The starting design was a helical minibinder of 70 residues that lay with its first two helices against a thioredoxin family protein from Bacteroidales.

Target: MTDRMEQSEKNVVEDSLSELYDYNTNKKSYEYTFLEFGSVGCHSCRQMEDVMETIKQEYGSRVNVVFINISLKKNRDFVDYFGIATIPTQVLLDKNGKEFFRHSGFLSAEDLSKHFVER

Starting design: MSKEEVQAYVRKEAKRVLKFRGNPDTQEEKEDAAKGIRILLIEEHGTDIAMTDEELRQFTIKVFDELQAQ

In silico complex, binder last:
Amino acid sequence: MTDRMEQSEKNVVEDSLSELYDYNTNKKSYEYTFLEFGSVGCHSCRQMEDVMETIKQEYGSRVNVVFINISLKKNRDFVDYFGIATIPTQVLLDKNGKEFFRHSGFLSAEDLSKHFVER
Amino acid sequence: MSKEEVQAYVRKEAKRVLKFRGNPDTQEEKEDAAKGIRILLIEEHGTDIAMTDEELRQFTIKVFDELQAQ
Repeated sequence: MTDRMEQSEKNVVEDSLSELYDYNTNKKSYEYTFLEFGSVGCHSCRQMEDVMETIKQEYGSRVNVVFINISLKKNRDFVDYFGIATIPTQVLLDKNGKEFFRHSGFLSAEDLSKHFVER
Repeated sequence: MSKEEVQAYVRKEAKRVLKFRGNPDTQEEKEDAAKGIRILLIEEHGTDIAMTDEELRQFTIKVFDELQAQ
């Protein structure tokens, strides 16, 4: 159902996403991108603030930590593209912008960081 | 909550918004952040507060303007 987005709309979102992960677009060598979908009035999302800060501190330039406020019109296409139904939701992208993990609700920095370790 | 307590809460929460959620540059962003801070305030302290909704909204936007002037 959430996959009913027009291909041209998906292409626009994908271009915007590339600014977050793609070296050729942003000149940053991120290994991962951590998208946190939430809102200012969301208490559980506020609890994720310490987690986001911990990830920024531990991973620095390796992980791009991005808060996406679902209440703002400018982010509606991201919400639709990823099919976000509840907040907070964490979506992890690899260096090519491909989703490889998501979780809804609170997720500790310890549990989240398990996904950033290559074999 | 006294007026002073409400104002202190708003200043603390506005600083958190700037740190973790990005600088609210547009009117829409400031209004959204103000609504969010009010929701959190009511959840934590209830509705017995010494500011009307409109006073709270205006004060919260003023705080963002003050913080952004630094």

Helix 1 covered the target's Val40 and Phe67 and a charged helical face bearing Arg46, Glu49 and Glu53. Helix 2 ran from the target's Asn69, Leu72 and Lys74 across to its Gly41, His43 and Arg46. All structures and outcomes described here were computed, not measured. Each trial mutated the best binder so far, called the reference, and was compared with it.

## Trial 1: Asp32Ser + Ile39Asn

In helix 2, Asp32 hydrogen-bonded to target Asn69 and rested against target Leu72, while Ile39 lay over target Gly41. The predicted effect of Asp32Ser + Ile39Asn was a large impairment of binding. Ser32 only grazed the target, and Asn39 made no lasting contact. Either loss could have been responsible, and the starting design remained the reference.

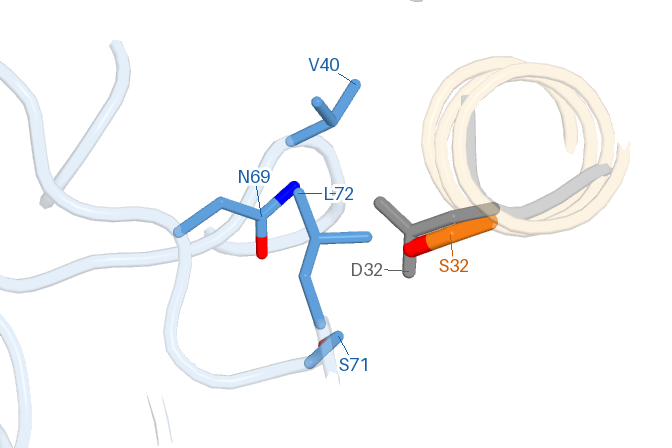
Asp32Ser, with the old side chain in gray, the new one in orange, and target Val40, Asn69, Ser71 and Leu72 in blue. Here and below, any dashes link polar atoms that lie close in one sampled model; the description keeps to bonds found in a majority of the models.

## Trial 2: Arg21Tyr

Arg21, in helix 1, formed a salt bridge with the target's Glu49, hydrogen-bonded to its Ser39 backbone and touched its Phe67. Relative to the reference, Arg21Tyr raised predicted affinity and was carried forward. The tyrosine lay against both Glu49 and Phe67 and hydrogen-bonded to Glu49, while binder Arg16 settled against target Arg46 and Glu49. A rigid ring with a polar tip probably suited a site that was part aromatic and part acidic.

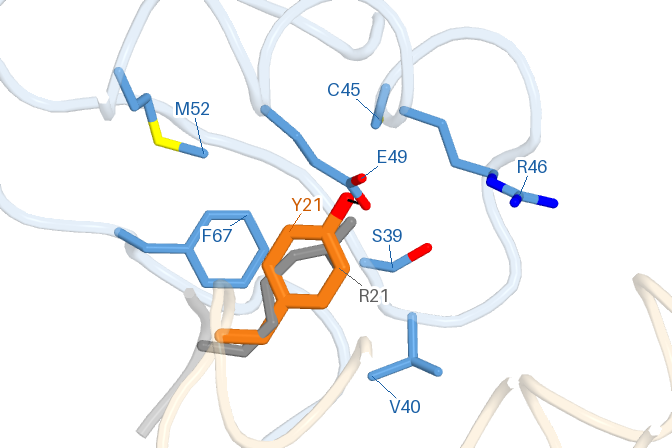
Arg21Tyr among target Ser39, Val40, Glu49, Met52 and Phe67.

## Trial 3: Glu28Lys + Glu44Asp

In the new reference, Glu28 of helix 2 touched target Leu72 and Lys73 and hydrogen-bonded to the Lys73 backbone. Farther along, Glu44 paired with target Arg46. Modelling Glu28Lys + Glu44Asp gave impaired binding, and both were dropped. Asp44 kept the salt bridge, whereas Lys28 scarcely reached Lys73. Placing a positive charge beside the target's lysines was the likelier cause, although it was not tested alone.

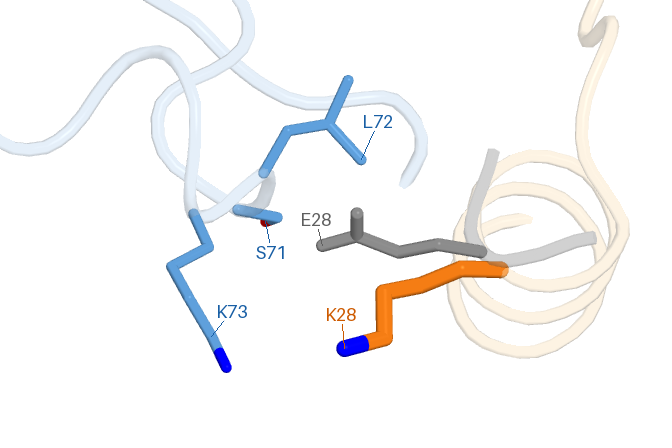
Glu28Lys beside target Ser71, Leu72 and Lys73.

## Trial 4: Glu29Gln + Asp32Ile

Both of these helix 2 acids touched target Leu72, with Glu29 also salt-bridged to target Lys74 and Asp32 hydrogen-bonded to target Asn69. In the Glu29Gln + Asp32Ile variant, the modelled interaction was greatly weakened. Both new side chains still met Leu72, and Ile32 reached target Ser71, but the polar links were gone. Surface contact apparently could not replace them, though each mutation's share was unknown.

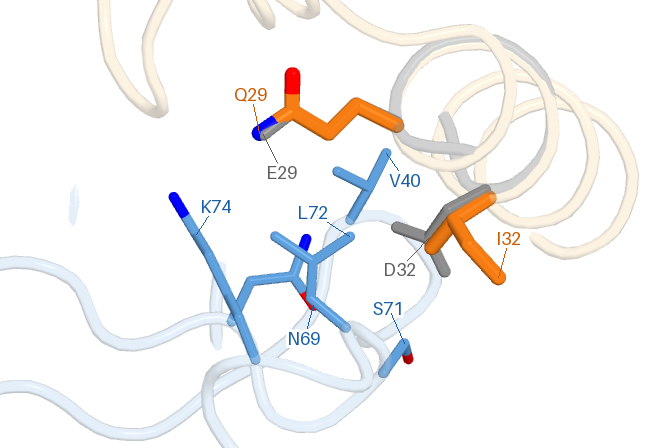
Glu29Gln + Asp32Ile near target Asn69, Ser71, Leu72 and Lys74.

## Trial 5: Leu40Tyr

Leu40, in helix 2, sat against target Gly41, His43 and Arg46. Leu40Tyr was predicted to make a poorer binder than the reference. Tyrosine kept those neighbours and added hydrogen bonds to the target backbone at Cys42 and His43. However, binder Val17, Ile39 and Glu44 lost their respective contacts with target Val40, Gly41 and Arg46. The larger ring probably gained its bonds at the expense of the surrounding fit.

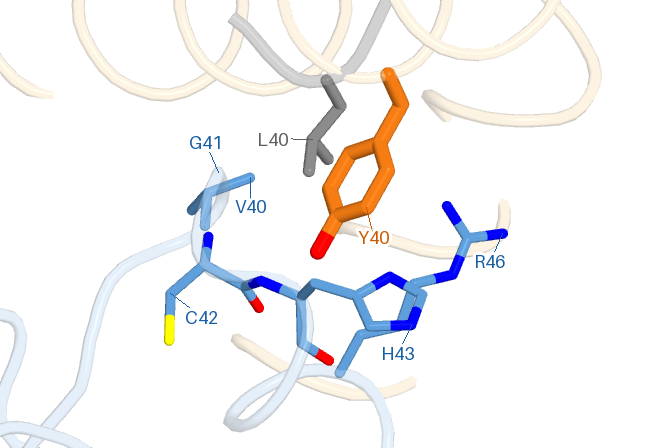
Leu40Tyr with target Val40, Gly41, Cys42, His43 and Arg46.

## Trial 6: Ile42Leu

Ile42 belonged to helix 2 but had no persistent contact with the target. The prediction was that Ile42Leu left binding essentially unchanged, and it was not kept. Leucine also stayed clear of the target. Binder Ile39 lost touch with target Gly41, which suggested that this contact alone mattered little.

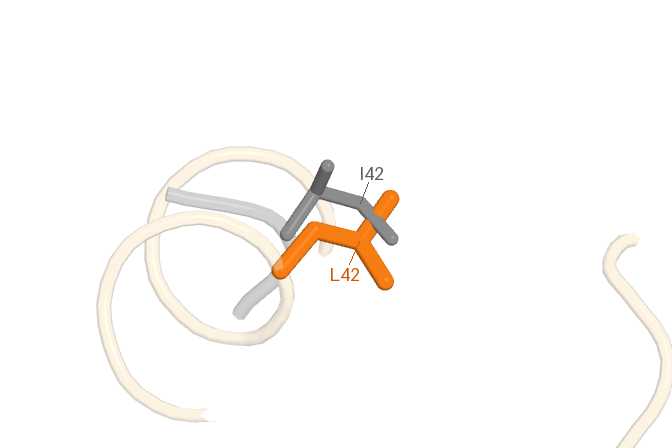
Ile42Leu, with no target residue close enough to be drawn.

## Trial 7: Arg16Tyr

Arg16, in helix 1, lay along target Arg46 and Glu49, near the like charge of the first and salt-bridged to the second. The computed effect of Arg16Tyr was a severe impairment of binding. Tyrosine only brushed those residues. A stiff, neutral ring was probably a poor substitute for a flexible, positive side chain on this charged surface.

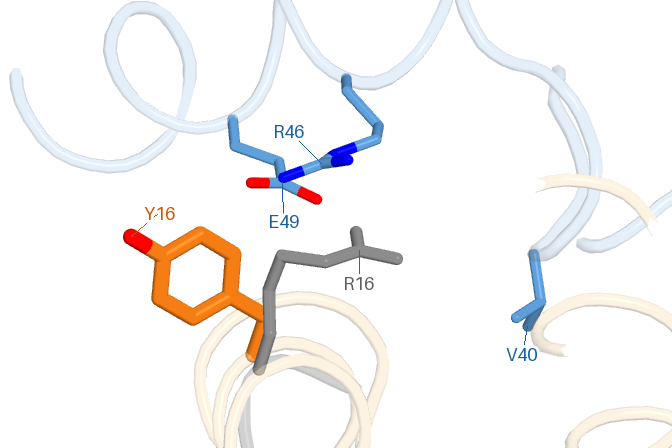
Arg16Tyr beside target Val40, Arg46 and Glu49.

## Trial 8: Asp32Ser

Binder Asp32, the partner of target Asn69 and Leu72, was now mutated alone. Against the reference, Asp32Ser lowered predicted affinity. Serine lost the hydrogen bond and only skimmed the target, probably because it was too short and lacked the carboxylate. The larger loss in trial 1 hinted at an added cost from Ile39Asn, although the reference had changed in between.

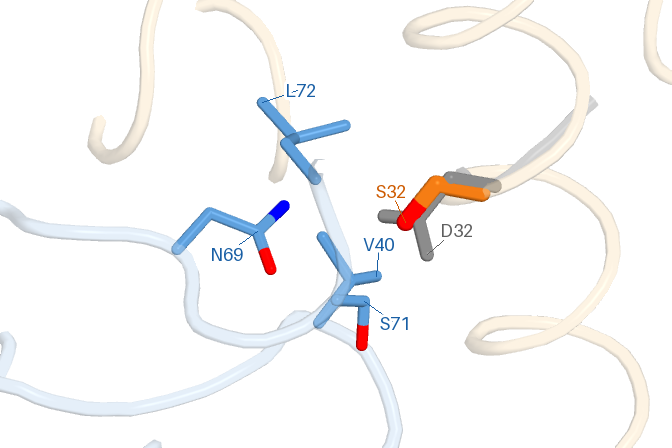
Asp32Ser near target Val40, Asn69, Ser71 and Leu72.

## Trial 9: Glu44Leu

Glu44, late in helix 2, formed a salt bridge with target Arg46. Modelled binding was about the same with Glu44Leu, and the reference stood. Leucine made no stable contact, so the bridge appeared dispensable, as ion pairs exposed to water often are. This also pointed further toward Glu28Lys as the source of the loss in trial 3.

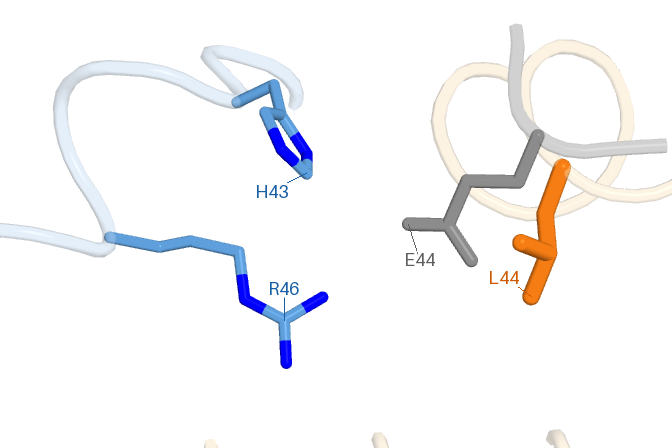
Glu44Leu with target His43 and Arg46.

## Trial 10: Tyr21Ala + Glu28Gly

Binder Tyr21 engaged target Glu49 and Phe67, and binder Glu28 engaged target Leu72 and Lys73. In the Tyr21Ala + Glu28Gly variant, the predicted interaction was weakened. Ala21 retained only Phe67 and Gly28 had no lasting partner, although binder Phe20 gained contact with target Glu53. Each truncation removed a hydrogen bond and some contact surface, so both may have contributed.

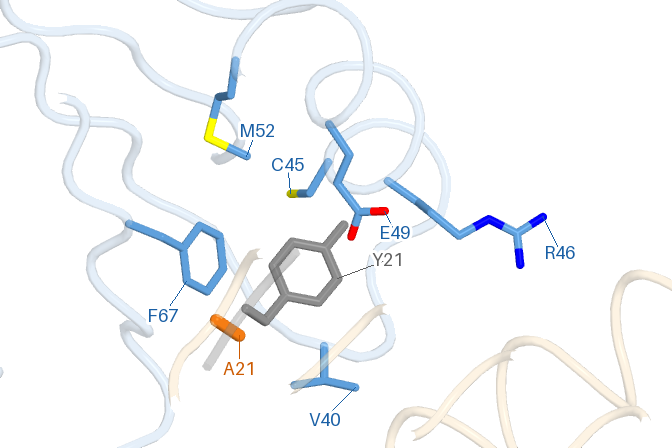
Tyr21Ala among target Val40, Glu49, Met52 and Phe67.

## Trial 11: Arg16Lys

Binder Arg16 leaned on target Arg46 and paired with target Glu49. Arg16Lys was predicted to bind on par with the reference and was not adopted. Lysine stayed near Arg46 but lost the close contacts and the salt bridge, and binder Glu44 lost its own bridge too. Lost contacts therefore could not by themselves explain the tyrosine result. Positive charge or flexibility, both shared by lysine and arginine, seemed more important.

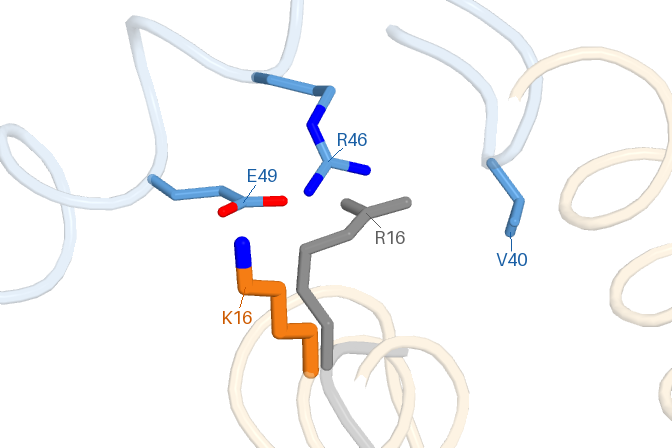
Arg16Lys beside target Val40, Arg46 and Glu49.

## Trial 12: Glu28Phe

Binder Glu28 rested on target Leu72 and Lys73 and hydrogen-bonded to the latter's backbone. The prediction was that Glu28Phe weakened binding. The ring kept Leu72 but lost Lys73 altogether. With the position now isolated, the likely lesson was that hydrophobic contact could not replace a carboxylate able to accept a hydrogen bond and complement the nearby lysines.

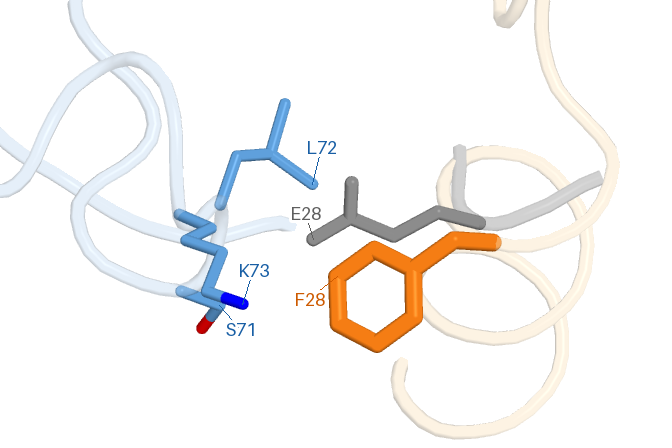
Glu28Phe near target Ser71, Leu72 and Lys73.

## Trial 13: Phe20Tyr + Phe64Leu

Phe20, in helix 1, lay against target Glu49, while Phe64, in helix 3, had no regular contact with the target. The computed effect of Phe20Tyr + Phe64Leu was improved binding, and both joined Arg21Tyr in the reference. Tyr20 still met Glu49 and Leu64 stayed out of the interface, so the contacts did not explain the gain. The hydroxyl may have suited the polar surface, or Leu64 may have adjusted the binder's fold.

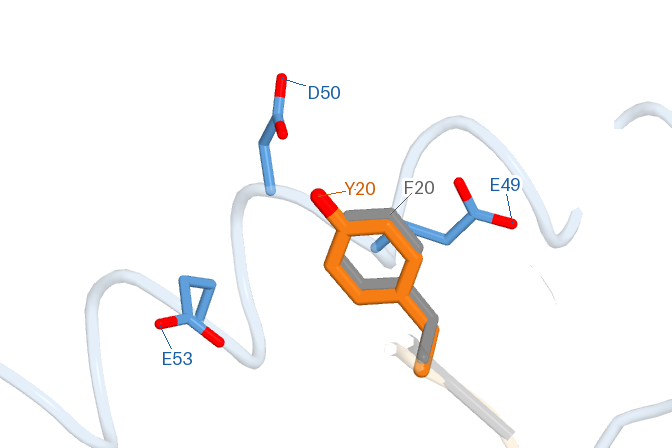
Phe20Tyr with target Glu49, Asp50 and Glu53.

## Trial 14: Tyr20Ile + Glu43Asn

Binder Tyr20 covered target Glu49, and Glu43 of helix 2 touched target His43. Modelling Tyr20Ile + Glu43Asn gave poorer binding than the new reference. Ile20 reached target Glu49 and Glu53, but Asn43 lost His43, and binder Val17 parted from target Val40. Removal of the ring, shortening at position 43, or both could have been responsible.

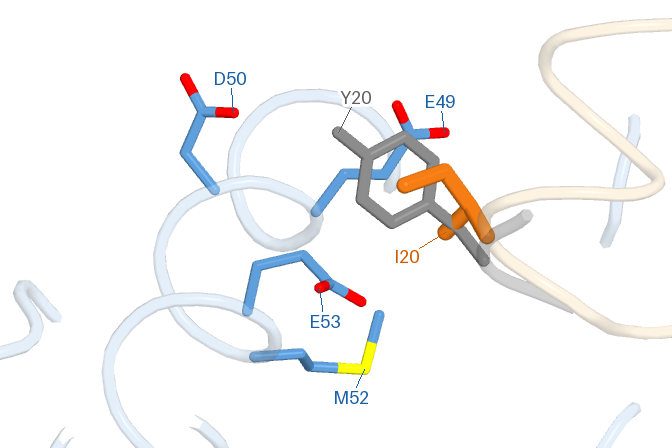
Tyr20Ile beside target Glu49, Asp50, Met52 and Glu53.

## Trial 15: Tyr20Glu + Glu28Gln

Binder Tyr20 sat on target Glu49, while binder Glu28 held target Leu72 and Lys73. In the Tyr20Glu + Glu28Gln variant, the computed interaction was much weaker. Glu20 only grazed target Phe67, and Gln28 found no consistent partner. Binder Glu29 and Asp32 lost their polar links and Arg16 fitted less closely to Glu49, while Tyr21 gained contacts with target Ser39, Val40 and Asn69. Repulsion between Glu20 and the target's acids may have shifted the binder, but neutralizing Glu28 could also have contributed.

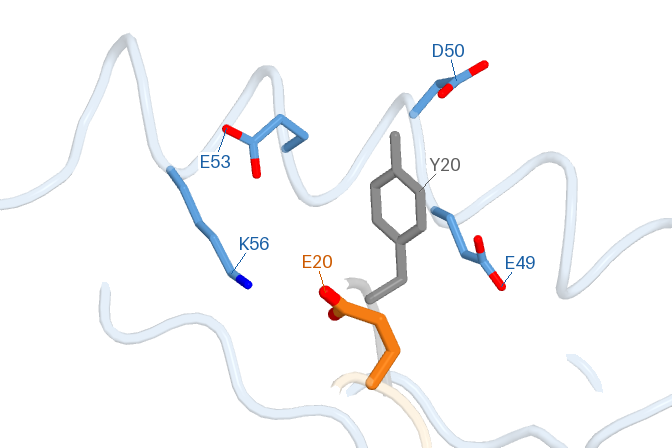
Tyr20Glu near target Glu49, Asp50, Glu53 and Lys56.

## Trial 16: Leu40Tyr

In this reference, binder Leu40 touched target Gly41 and His43. Leu40Tyr was predicted to make a far poorer binder. Tyrosine met target Val40, Gly41 and Arg46 and hydrogen-bonded to the Gly41 backbone. Binder Tyr21 gained contacts, but Arg16 loosened against target Glu49, and distant Glu28 lost target Leu72 and its bond to the Lys73 backbone. As in trial 5, extra bulk seemed to disturb how the whole binder sat.

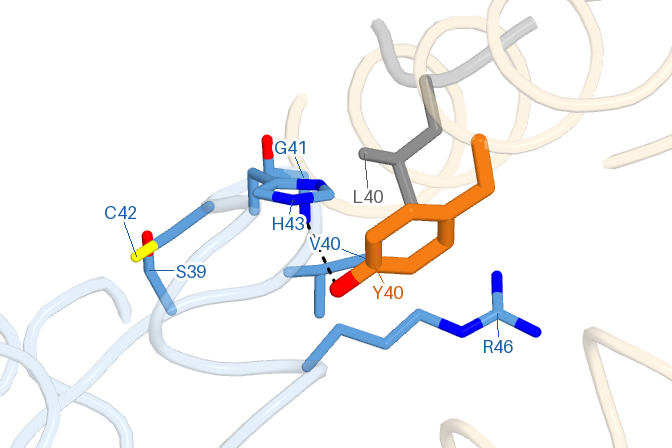
Leu40Tyr among target Val40, Gly41, His43 and Arg46.

## Trial 17: Arg16Tyr

Binder Arg16 still lay along target Arg46 and formed its salt bridge with target Glu49. The prediction was that Arg16Tyr weakened binding sharply. Tyrosine made only glancing contact with Arg46, and target Val40 exchanged binder Val17 for Tyr21 as its neighbour. The agreement with trial 7 supported a preference for a flexible, positive side chain here.

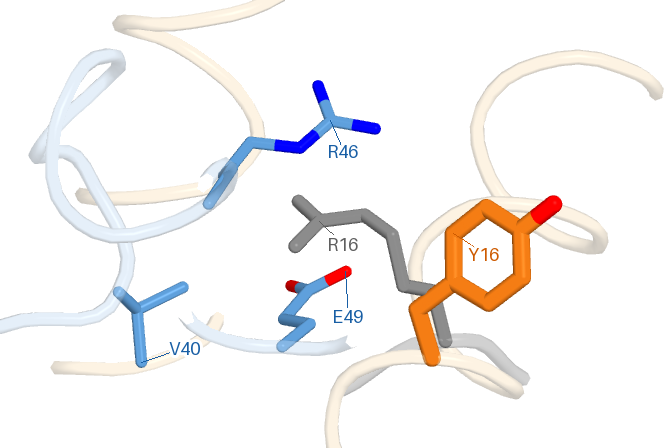
Arg16Tyr with target Val40, Arg46 and Glu49.

## The resulting design

The best design came from trial 13 and carried Phe20Tyr + Arg21Tyr + Phe64Leu. Its predicted binding was far better than that of the starting design, and its interface was modelled with confidence.

Final design: MSKEEVQAYVRKEAKRVLKYYGNPDTQEEKEDAAKGIRILLIEEHGTDIAMTDEELRQFTIKVLDELQAQ

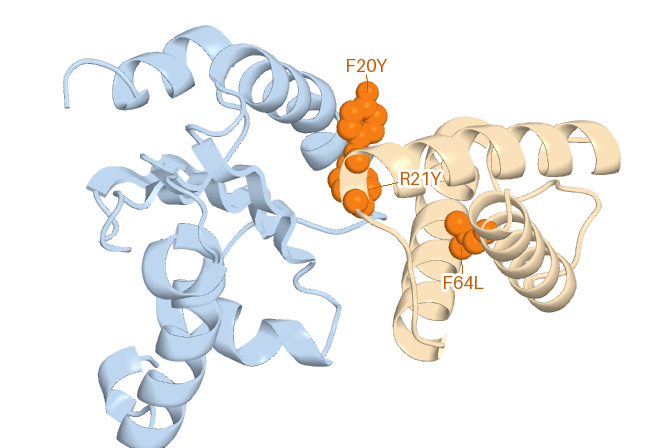
The final complex, with the target in pale blue, the binder in pale orange, and Phe20Tyr, Arg21Tyr and Phe64Leu as orange spheres.

On binder helix 1, the predictions favored tyrosine at position 21, where it could touch target Phe67 and hydrogen-bond to target Glu49, and arginine or lysine at position 16. An aromatic residue seemed to suit position 20, although every mutation there came with another, and the credit for Tyr20 could not be separated from Leu64.

On helix 2, they favored glutamate at 28 and aspartate at 32, hydrogen-bonded to the target's Lys73 backbone and Asn69 on either side of its Leu72, together with leucine at 40 against its Gly41 and His43. Binder Glu29, Ile39 and Glu43 were never mutated alone, so their importance remained uncertain, while positions 42 and 44 tolerated leucine.

The predictions went against tyrosine at 16 or 40, removal of the acids at 28 or 32 and, less certainly, an acid at 20 facing the target's own acids. New hydrogen bonds brought no predicted benefit when they came with lost contacts across the rest of the interface.